# Reading a Helical Interface: Changes to a Minibinder for a Cell Wall Hydrolase

The target is a cell wall hydrolase from Alphaproteobacteria, possibly one domain of the full protein; enzymes of this class cut the mesh that surrounds bacterial cells. The binder is a 70-residue minibinder. All structures and binding outcomes here come from computation, not from experiment.

Target sequence: MLFLDLYIFIVRRFKMMLNNFSEKEIFARTLYGEARGEVFKFGDAALKGVASIIINRFKEQTWYGKTIKAVCLKKWQFSCWNESDPNLSIVLAPEIKCTVFDLCLGVADLFLKKNTSILDVTNGANHYHHRAIFPLWTVKKRPTCQIGNHIFYKL

Starting design: NEREEKKRIRKEMARLLEALLKDAGVPPEERRRIARDFLKEYFSQYKDLAVHRRRLALLRAVVSWQKRQE

Predicted structure:
């Protein structure tokens, strides 16, 4: 068995595992990995911001992904799923037991059942970043809002 | 003590790879050889301890999920 064959086998098993998680679970873990640090000061406000991004991207039906699960898992889009991100081991945990994750499940459940424009708290945003970061893609752009430490943009 | 952590990670990755190969029906003697050869190449390509920790977390998650399917 060549190195590449085993690598591909591992990747396929990982994808099978992710496919076995429900849409709600993948959504909730994405909120957790992206915004769990905001909950102490801002409650679920930042969670709803990220949820809005996910739903707005899903509604576009473009390269972001054609399902909510695909949007969450789109390579390079939510850093918590990246091998370089410190949160990867946290979002891959077999079980997440904490009050913050319960909030993530609640927000995910709400947005999945009623994925309408009225739930969107970002004024139609499809991108965001932490206020301490200055991405090049923000140059000459106006944000749609700020929620907690996150700044939102419609690009 | 990064050297000792890398050794511990490599040992655990070998155990997890053998568990995956066992589930795929690979005979015991082949499992050890395949896991050893894979890890030899893996550690020649990737030197960063943070990468190793995350790859270990990925393998642990997959094997744990596989066990739940049984």
């Amino acid at each position: 068995m060549l190195f590449l064959d085993l690598y591909i086998f591992i990747v396929r098993r990982f994808k099978m595992m992710l496919n076995n998680f429900s849409e709600k679970e993948i959504f909730a873990r994405t909120l957790y990995g992206e915004a769990r640090g905001e909950v102490f000061k801002f409650g679920d406000a930042a969670l709803k911001g990220v949820a809005s991004i996910i739903i707005n991207r899903f509604k576009e039906q473009t390269w972001y992904g054609k399902t909510i699960k695909a949007v969450c898992l789109k390579k390079w889009q939510f850093s918590c799923w990246n091998e370089s991100d410190p949160n990867l081991s946290i979002v891959l945990a077999p079980e997440i037991k904490c009050t913050v994750f319960d909030l993530c499940l609640g927000v995910a459940d709400l947005f999945l059942k009623k994925n309408t424009s009225i739930l969107d708290v970002t004024n139609g945003a499809n991108h965001y970043h932490h206020r301490a970061i200055f991405p090049l893609w923000t140059v000459k752009k106006r944000p749609t809002c700020q929620i907690g430490n996150h700044i939102f943009y419609k690009l | 003590n990064e050297r000792e952590e890398k050794k511990r990670i490599r040992k655990e990755m070998a155990r997890l790879l053998e568990a995956l190969l066992k589930d795929a029906g690979v005979p015991p003697e082949e499992r050890r050889r395949i896991a050893r050869d894979f890890l030899k190449e893996y550690f020649s390509q990737y030197k960063d301890l943070a990468v190793h920790r995350r790859r270990l977390a990925l393998l642990r998650a997959v094997v744990s999920w596989q066990k739940r399917q049984e």

The starting design places three helices against the target. Helix 1 and helix 2 lie over the greasy start of the target: L17 and F38 both meet I10, and F38 also reaches F3, L6 and Y7. Helix 3 runs along F14, M17 and N20, where L58, A61, V62 and W65 sit. Near the other end of that helix, R54 and R55 meet the target loop around E83, with R55 forming a salt bridge to it. On helix 1, D23 pairs with the target's R13.

Each variant below changes the current lead, which at first is the starting design. Try to guess each outcome before reading the result.

## 1. R15E + L58I + V62A

What happens when these three changes arrive together? R15, on helix 1, has no steady contact with the target. On helix 3, L58 touches the target's F14 and L92, while V62 touches R13 and F14.

Result: The variant is predicted to bind much worse, so the starting design stays the current lead. The model no longer places the binder with confidence, leaving no new contacts to compare. Lost bulk at V62 may contribute, but the three changes cannot be separated here.

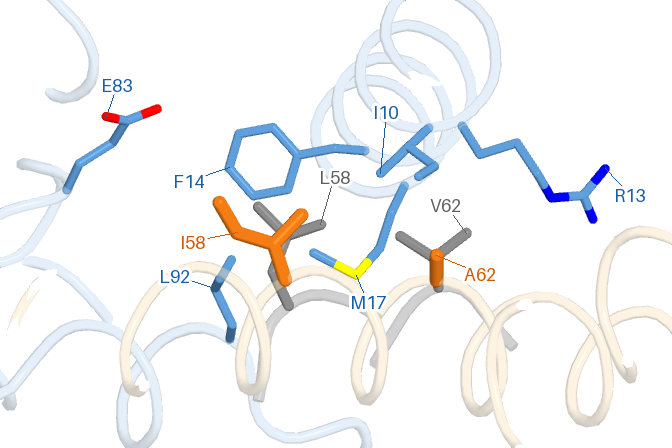
Close-up of L58I and V62A near the target's F14, R13 and L92, with old side chains in gray, new ones in orange and target residues in blue. Only one of the repeated predictions is pictured each time, with dashes for its possible hydrogen bonds; the text follows the consensus of the predictions, so the two can differ.

## 2. A61N

Can a polar side chain replace the small alanine at position 61? A61 is on helix 3 and rests against the target's M17.

Result: A61N is strongly disfavored by the calculation, and the current lead is unchanged. No reliable placement remains. A likely reason is that asparagine is both larger and more polar than alanine, a poor match for a tight spot beside methionine.

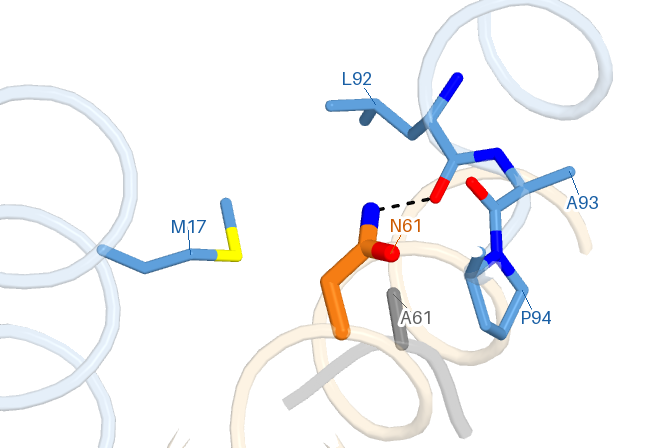
Close-up of A61N beside the target's M17, L92, A93 and P94.

## 3. E41D

Does it matter if an acidic side chain becomes one carbon shorter? E41, on helix 2, lies against the target's F3.

Result: Yes, a great deal: affinity is expected to fall sharply, and E41 stays. The binder's position becomes uncertain in the model. Since the charge is the same, the shorter reach toward F3 is a plausible cause, though so large a drop is more than this single contact explains.

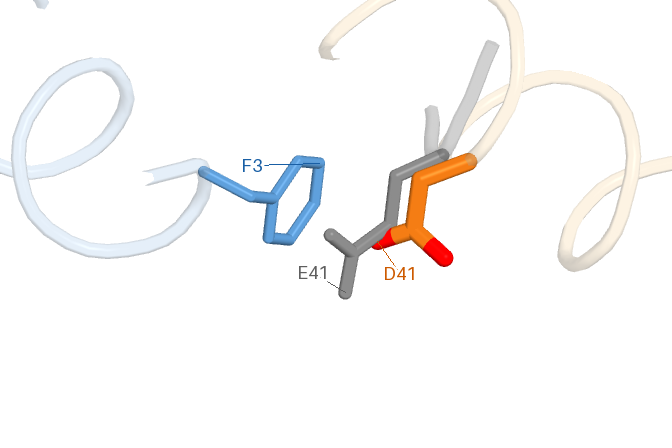
Close-up of E41D and the target's F3.

## 4. L58I

What does L58I do on its own? In the current lead, L58 touches the target's F14 and L92 from helix 3.

Result: This change is favored by the calculation, and L58I is carried forward in the new current lead. I58 keeps F14, gives up L92, and gains E83 and L88; elsewhere, L17 loses I10. Leucine and isoleucine are equally greasy and equal in size, so the benefit probably comes from the different shape. It also suggests that L58I alone does not account for the failure of the first variant.

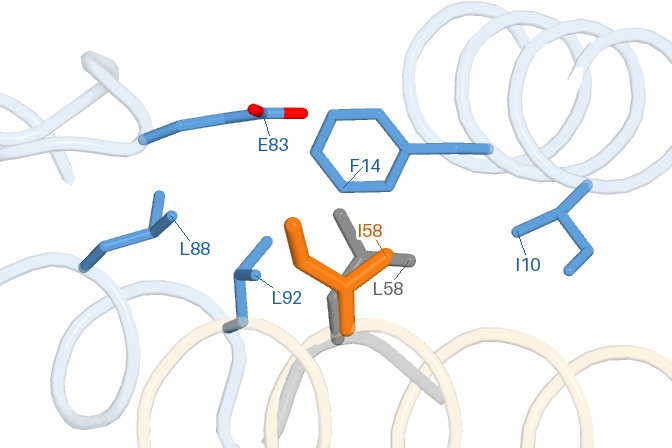
Close-up of L58I with the target's F14, E83, L88, L92 and I10.

## 5. F38M

Will a flexible, greasy methionine serve in place of an aromatic ring? F38, on helix 2, touches four target residues: F3, L6, Y7 and I10.

Result: F38M is predicted to bind far worse, and F38 is retained. The model gives no dependable pose. Methionine is still hydrophobic, so the loss hints that the broad, flat ring matters in this greasy patch.

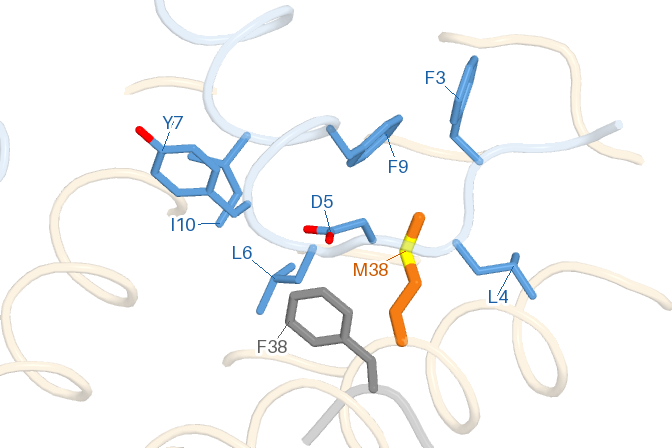
Close-up of F38M among the target's F3, L6, Y7, I10 and nearby residues.

## 6. Q69M

What is a hydrogen bond near the end of helix 3 worth? Q69 makes one to the target's N20, and methionine cannot replace it through its side chain.

Result: Predicted affinity is essentially unchanged, and the current lead keeps Q69. M69 has only a faint contact with N20. The lost bond therefore seems to add little in this model, perhaps because the site is polar and the contact is a minor one.

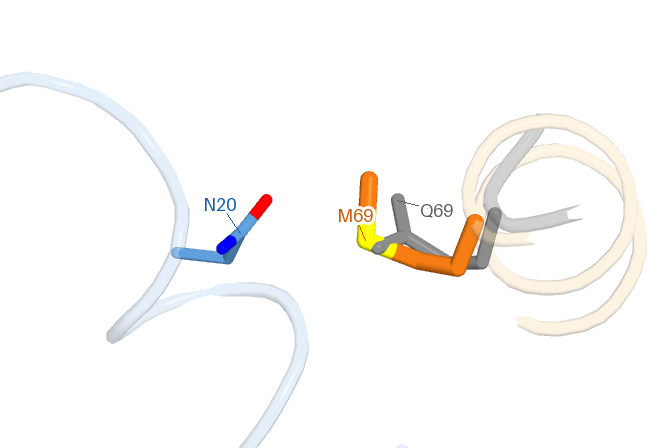
Close-up of Q69M and the target's N20.

## 7. L20G

What if a leucine on helix 1 loses its whole side chain? L20 rests against the target's F9.

Result: The calculation disfavors L20G heavily, so L20 remains. The binder can no longer be placed with confidence. Glycine offers nothing greasy to F9, and it also tends to loosen helices; either effect could be responsible.

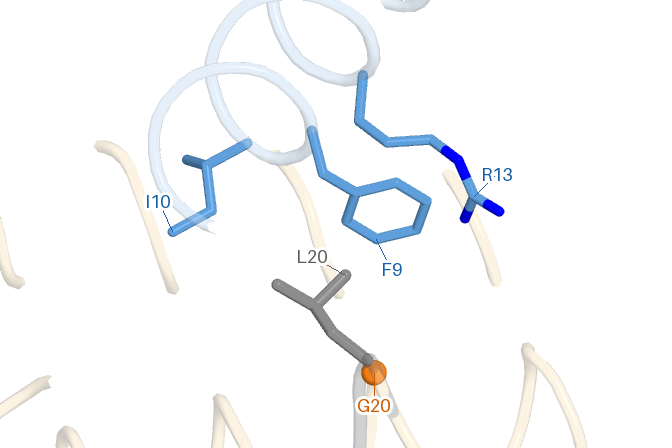
Close-up of L20G, laid onto the earlier design's pose, near the target's F9, I10 and R13.

## 8. L17D + F38L + Q45H

How does the interface take three changes across helices 1 and 2? L17 lightly touches the target's L6 and I10, F38 covers F3, L6, Y7 and I10, and Q45 makes slight contact with F3.

Result: A large loss of affinity is expected, and none of the three is kept. No trustworthy pose remains. Placing a negative charge beside L6 and I10 is an obvious suspect, and F38L removes an aromatic ring, but this variant cannot divide the blame.

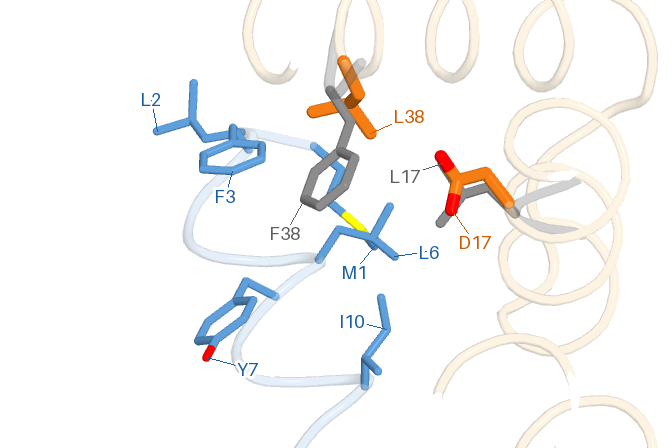
Close-up of L17D and F38L near the target's F3, L6, Y7, I10, M1 and L2.

## 9. R54T + R55F + S64A

Can helix 3 give up two arginines near an acidic target residue? R54 hydrogen-bonds to the backbone of E83 and touches S84. R55 forms a salt bridge with E83, and S64 lies against P94.

Result: The calculation sees no real difference, and the current lead stands. T54 keeps the hydrogen bond to the E83 backbone and touches E83 and L88. F55 swaps the salt bridge for greasy contact with Y7 and I10, while A64 stays on P94. Gains and losses may simply balance, though the separate effects are unknown.

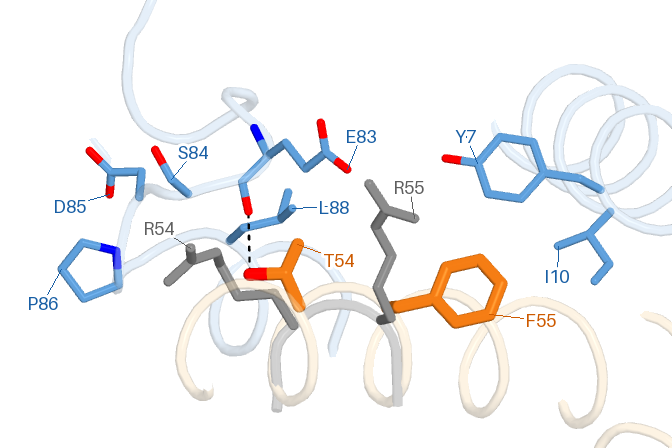
Close-up of R54T and R55F with the target's E83, S84, L88, Y7, I10 and nearby loop residues.

## 10. I58F

Would a larger, aromatic side chain fill the space at position 58 better? I58 touches the target's F14, E83 and L88.

Result: No; I58F is predicted to bind far worse, and I58 stays. F58 reaches I10 and F14 but loses E83 and L88. Around it, F38 loses I10, R54 loses its hydrogen bond to the E83 backbone and A57 loses S89, while R68 gains P94. The ring is probably too bulky for this position.

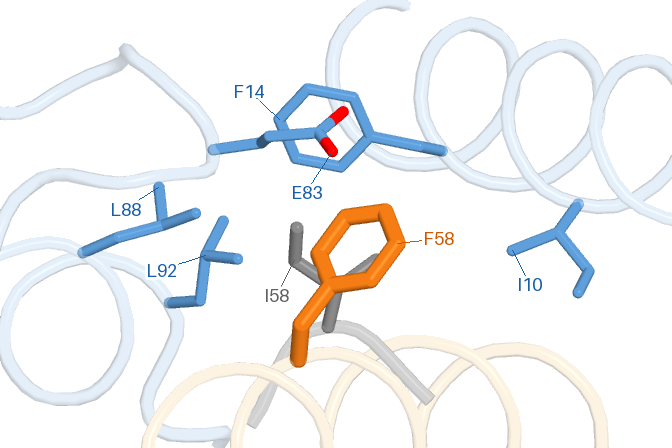
Close-up of I58F with the target's F14, I10, E83, L88 and L92.

## 11. E41Q + I58V + L59R

What follows from removing a charge on helix 2, trimming I58 and adding a charge at L59? E41 touches the target's F3, I58 touches F14, E83 and L88, and L59 rests on I10.

Result: Affinity is expected to drop steeply, and the current lead is kept. The pose becomes unreliable. A positive charge facing I10 would be a poor match, so L59R may weigh heavily, but no single change is isolated.

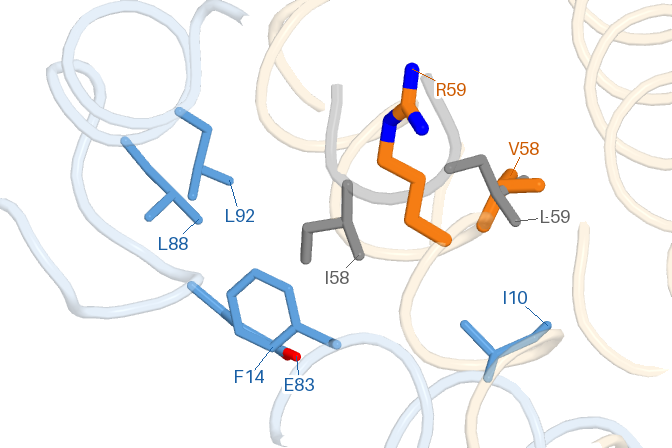
Close-up of I58V and L59R, laid onto the earlier design's pose, near the target's F14, I10, E83, L88 and L92.

## 12. R54N

Is a short, neutral side chain a fair exchange for arginine at position 54? R54 hydrogen-bonds to the backbone of E83 and touches S84.

Result: R54N is predicted to bind better and joins L58I in the new current lead. N54 hydrogen-bonds to the backbone of both E83 and D85, and touches E83 and L88. The compact polar side chain appears to suit this loop, with the added hydrogen bond a likely part of the gain.

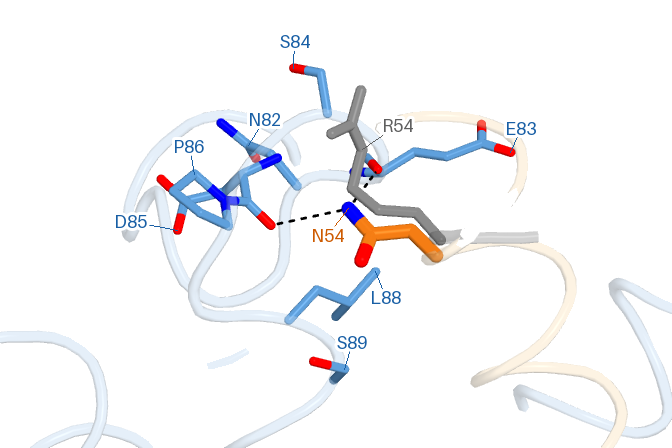
Close-up of R54N at the target loop, showing E83, D85, S84, L88 and neighboring residues.

## 13. L17I + I58L + A61M

Can three greasy replacements improve a greasy surface? L17 touches the target's L6, I58 touches F14 and L88, and A61 rests against M17.

Result: The set is strongly disfavored, and the current lead does not change. I17 only grazes L6, and L58 keeps F14 but loses L88. M61, however, holds M17 and adds F21 and L92. The contacts alone do not explain so large a loss; crowding from the bigger side chain at position 61 is one possibility.

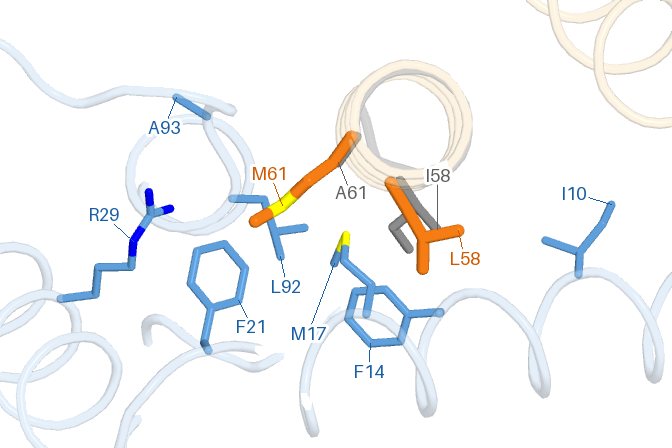
Close-up of I58L and A61M near the target's F14, M17, F21, L92 and surrounding residues.

## 14. L16N + Y42W + A50V

What do three changes on three different helices do together? L16, on helix 1, has no steady target contact. Y42, on helix 2, touches F3, and A50, on helix 3, makes slight contact with E83.

Result: Affinity is expected to improve greatly, and all three changes enter the new current lead. N16 still has no steady contact, and W42 stays on F3. V50 now rests on P86, and its neighbor V51 gains E83. Added greasy surface near P86 may help, but the credit cannot be assigned to any one change.

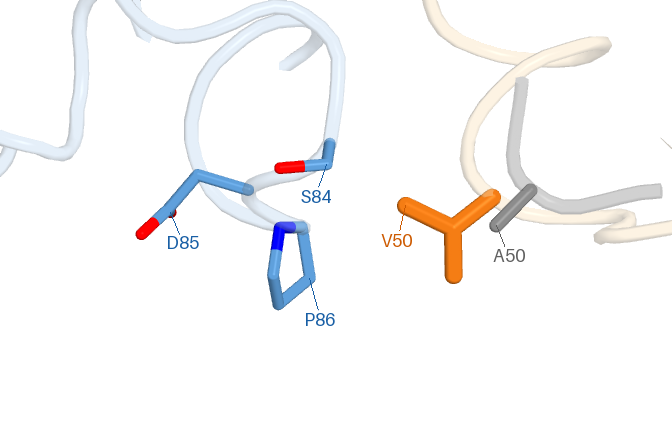
Close-up of A50V near the target's P86, S84 and D85.

## 15. W42L + V62A + W65F

How much of the greasy surface can be trimmed at once? W42 touches the target's F3, V62 touches R13 and F14, and W65 covers M16, M17 and N20.

Result: This variant is predicted to bind far worse, so W42, V62 and W65 all stay. L42 keeps F3, and F65 keeps its contacts while adding R13. A62, though, loses F14. A61 gains F14, and A24 loses F9. Reduced hydrophobic bulk fits the outcome, but the share of each change is unknown.

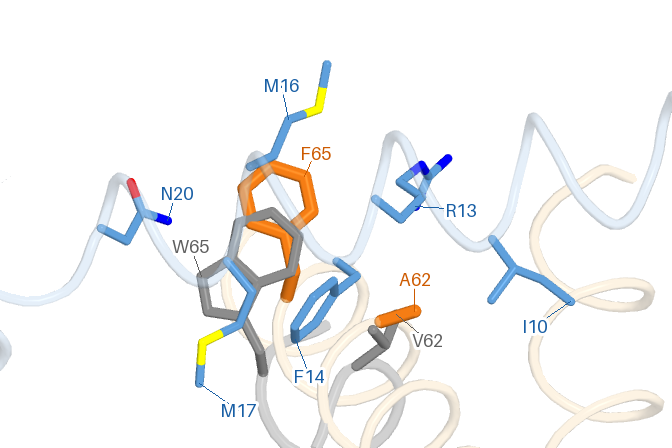
Close-up of V62A and W65F near the target's R13, F14, M16, M17, N20 and I10.

## 16. N54R

What if arginine returns to position 54 in the present lead? N54 hydrogen-bonds to the backbone of E83, D85 and S89, and touches E83 and L88.

Result: N54R is disfavored by a wide margin, and N54 is kept. R54 touches E83, S84, D85 and P86 but hydrogen-bonds only to the backbone of S84. V50 loses P86 and V51 loses E83, while I58 gains L88. The long side chain probably disturbs the close fit of its neighbors.

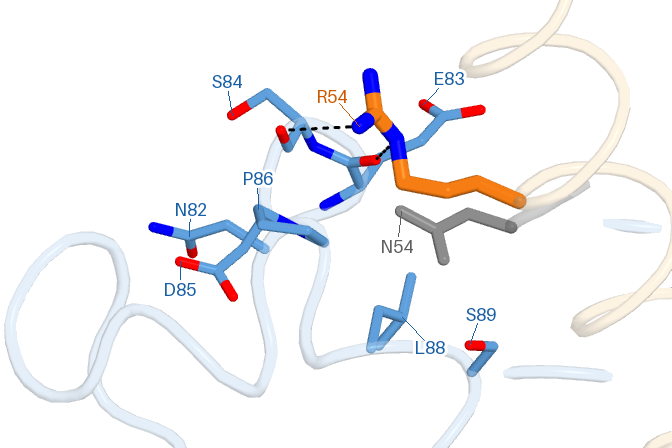
Close-up of N54R at the target loop, showing E83, S84, D85, P86, L88 and neighboring residues.

## 17. L17I + L21K + V50R

Can helix 1 accept a lysine while helix 3 takes an arginine? L17 lightly touches the target's L6 and I10, L21 rests on L6, and V50 rests on P86.

Result: The combination is expected to reduce affinity, and the current lead holds. I17 only grazes L6, K21 moves from L6 to M1, and R50 stays on P86. A24 loses F9 and N54 loses its hydrogen bond to the S89 backbone, though I58 gains L88. Charge in place of greasy side chains is a reasonable suspect, without showing which change matters most.

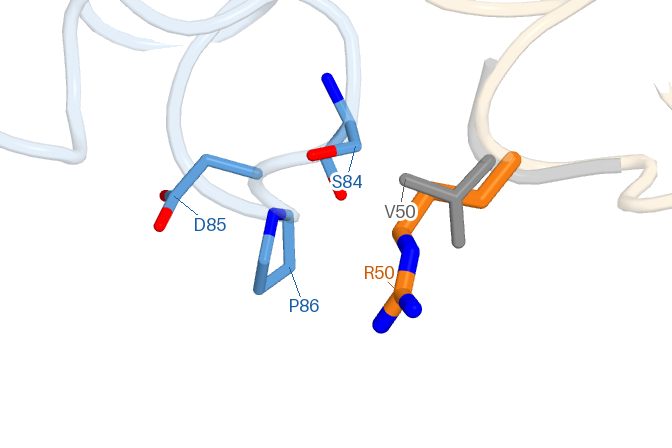
Close-up of V50R near the target's P86, S84 and D85.

## The best design and what this target wants

The best design is the lead from variant 14, carrying L16N, Y42W, A50V, R54N and L58I. It is predicted to bind far better than the starting design.

Final design: NEREEKKRIRKEMARNLEALLKDAGVPPEERRRIARDFLKEWFSQYKDLVVHRNRLAILRAVVSWQKRQE

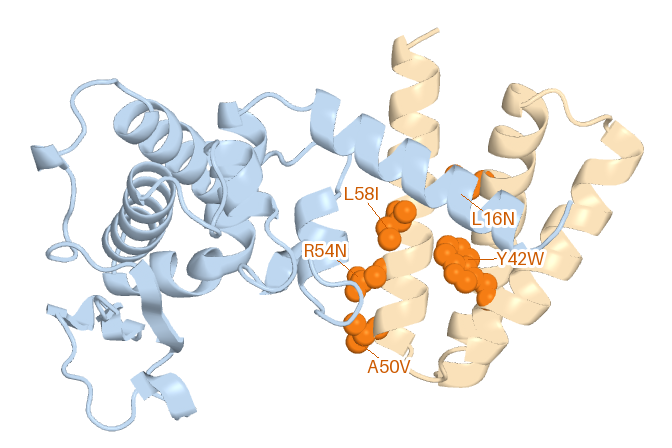
The whole final complex, with the target in pale blue, the binder in pale orange and the side chains that differ from the start as orange spheres.

The predictions favor a greasy, well-shaped surface over the target's first helices. F38 is central: methionine alone is heavily disfavored there, and leucine appears only in a failing set. L20 needs its side chain. E41 tolerates neither change tried, although glutamine was tested only alongside others. At position 42, tryptophan belongs to the best set and leucine to a poor one, so an aromatic residue is a sensible but unproven choice.

Along helix 3, position 58 favors isoleucine. It beats leucine directly, phenylalanine is much worse, and valine was tried only in company. Position 61 favors small alanine: asparagine fails alone, and methionine fails within a set. V62 and W65 are best left bulky, though their trimming was never tested singly.

At the loop around E83, position 54 wants a compact polar side chain that can hydrogen-bond to the target's backbone. Asparagine beats arginine in both direct comparisons. Valine at position 50 looks useful beside P86, with the doubt that it arrived with two other changes.

What to avoid, then, is charge against the greasy patch, bulk where the fit is close, and lost side chains at the core. A count of contacts is not enough: some variants gain contacts and are still predicted to bind worse.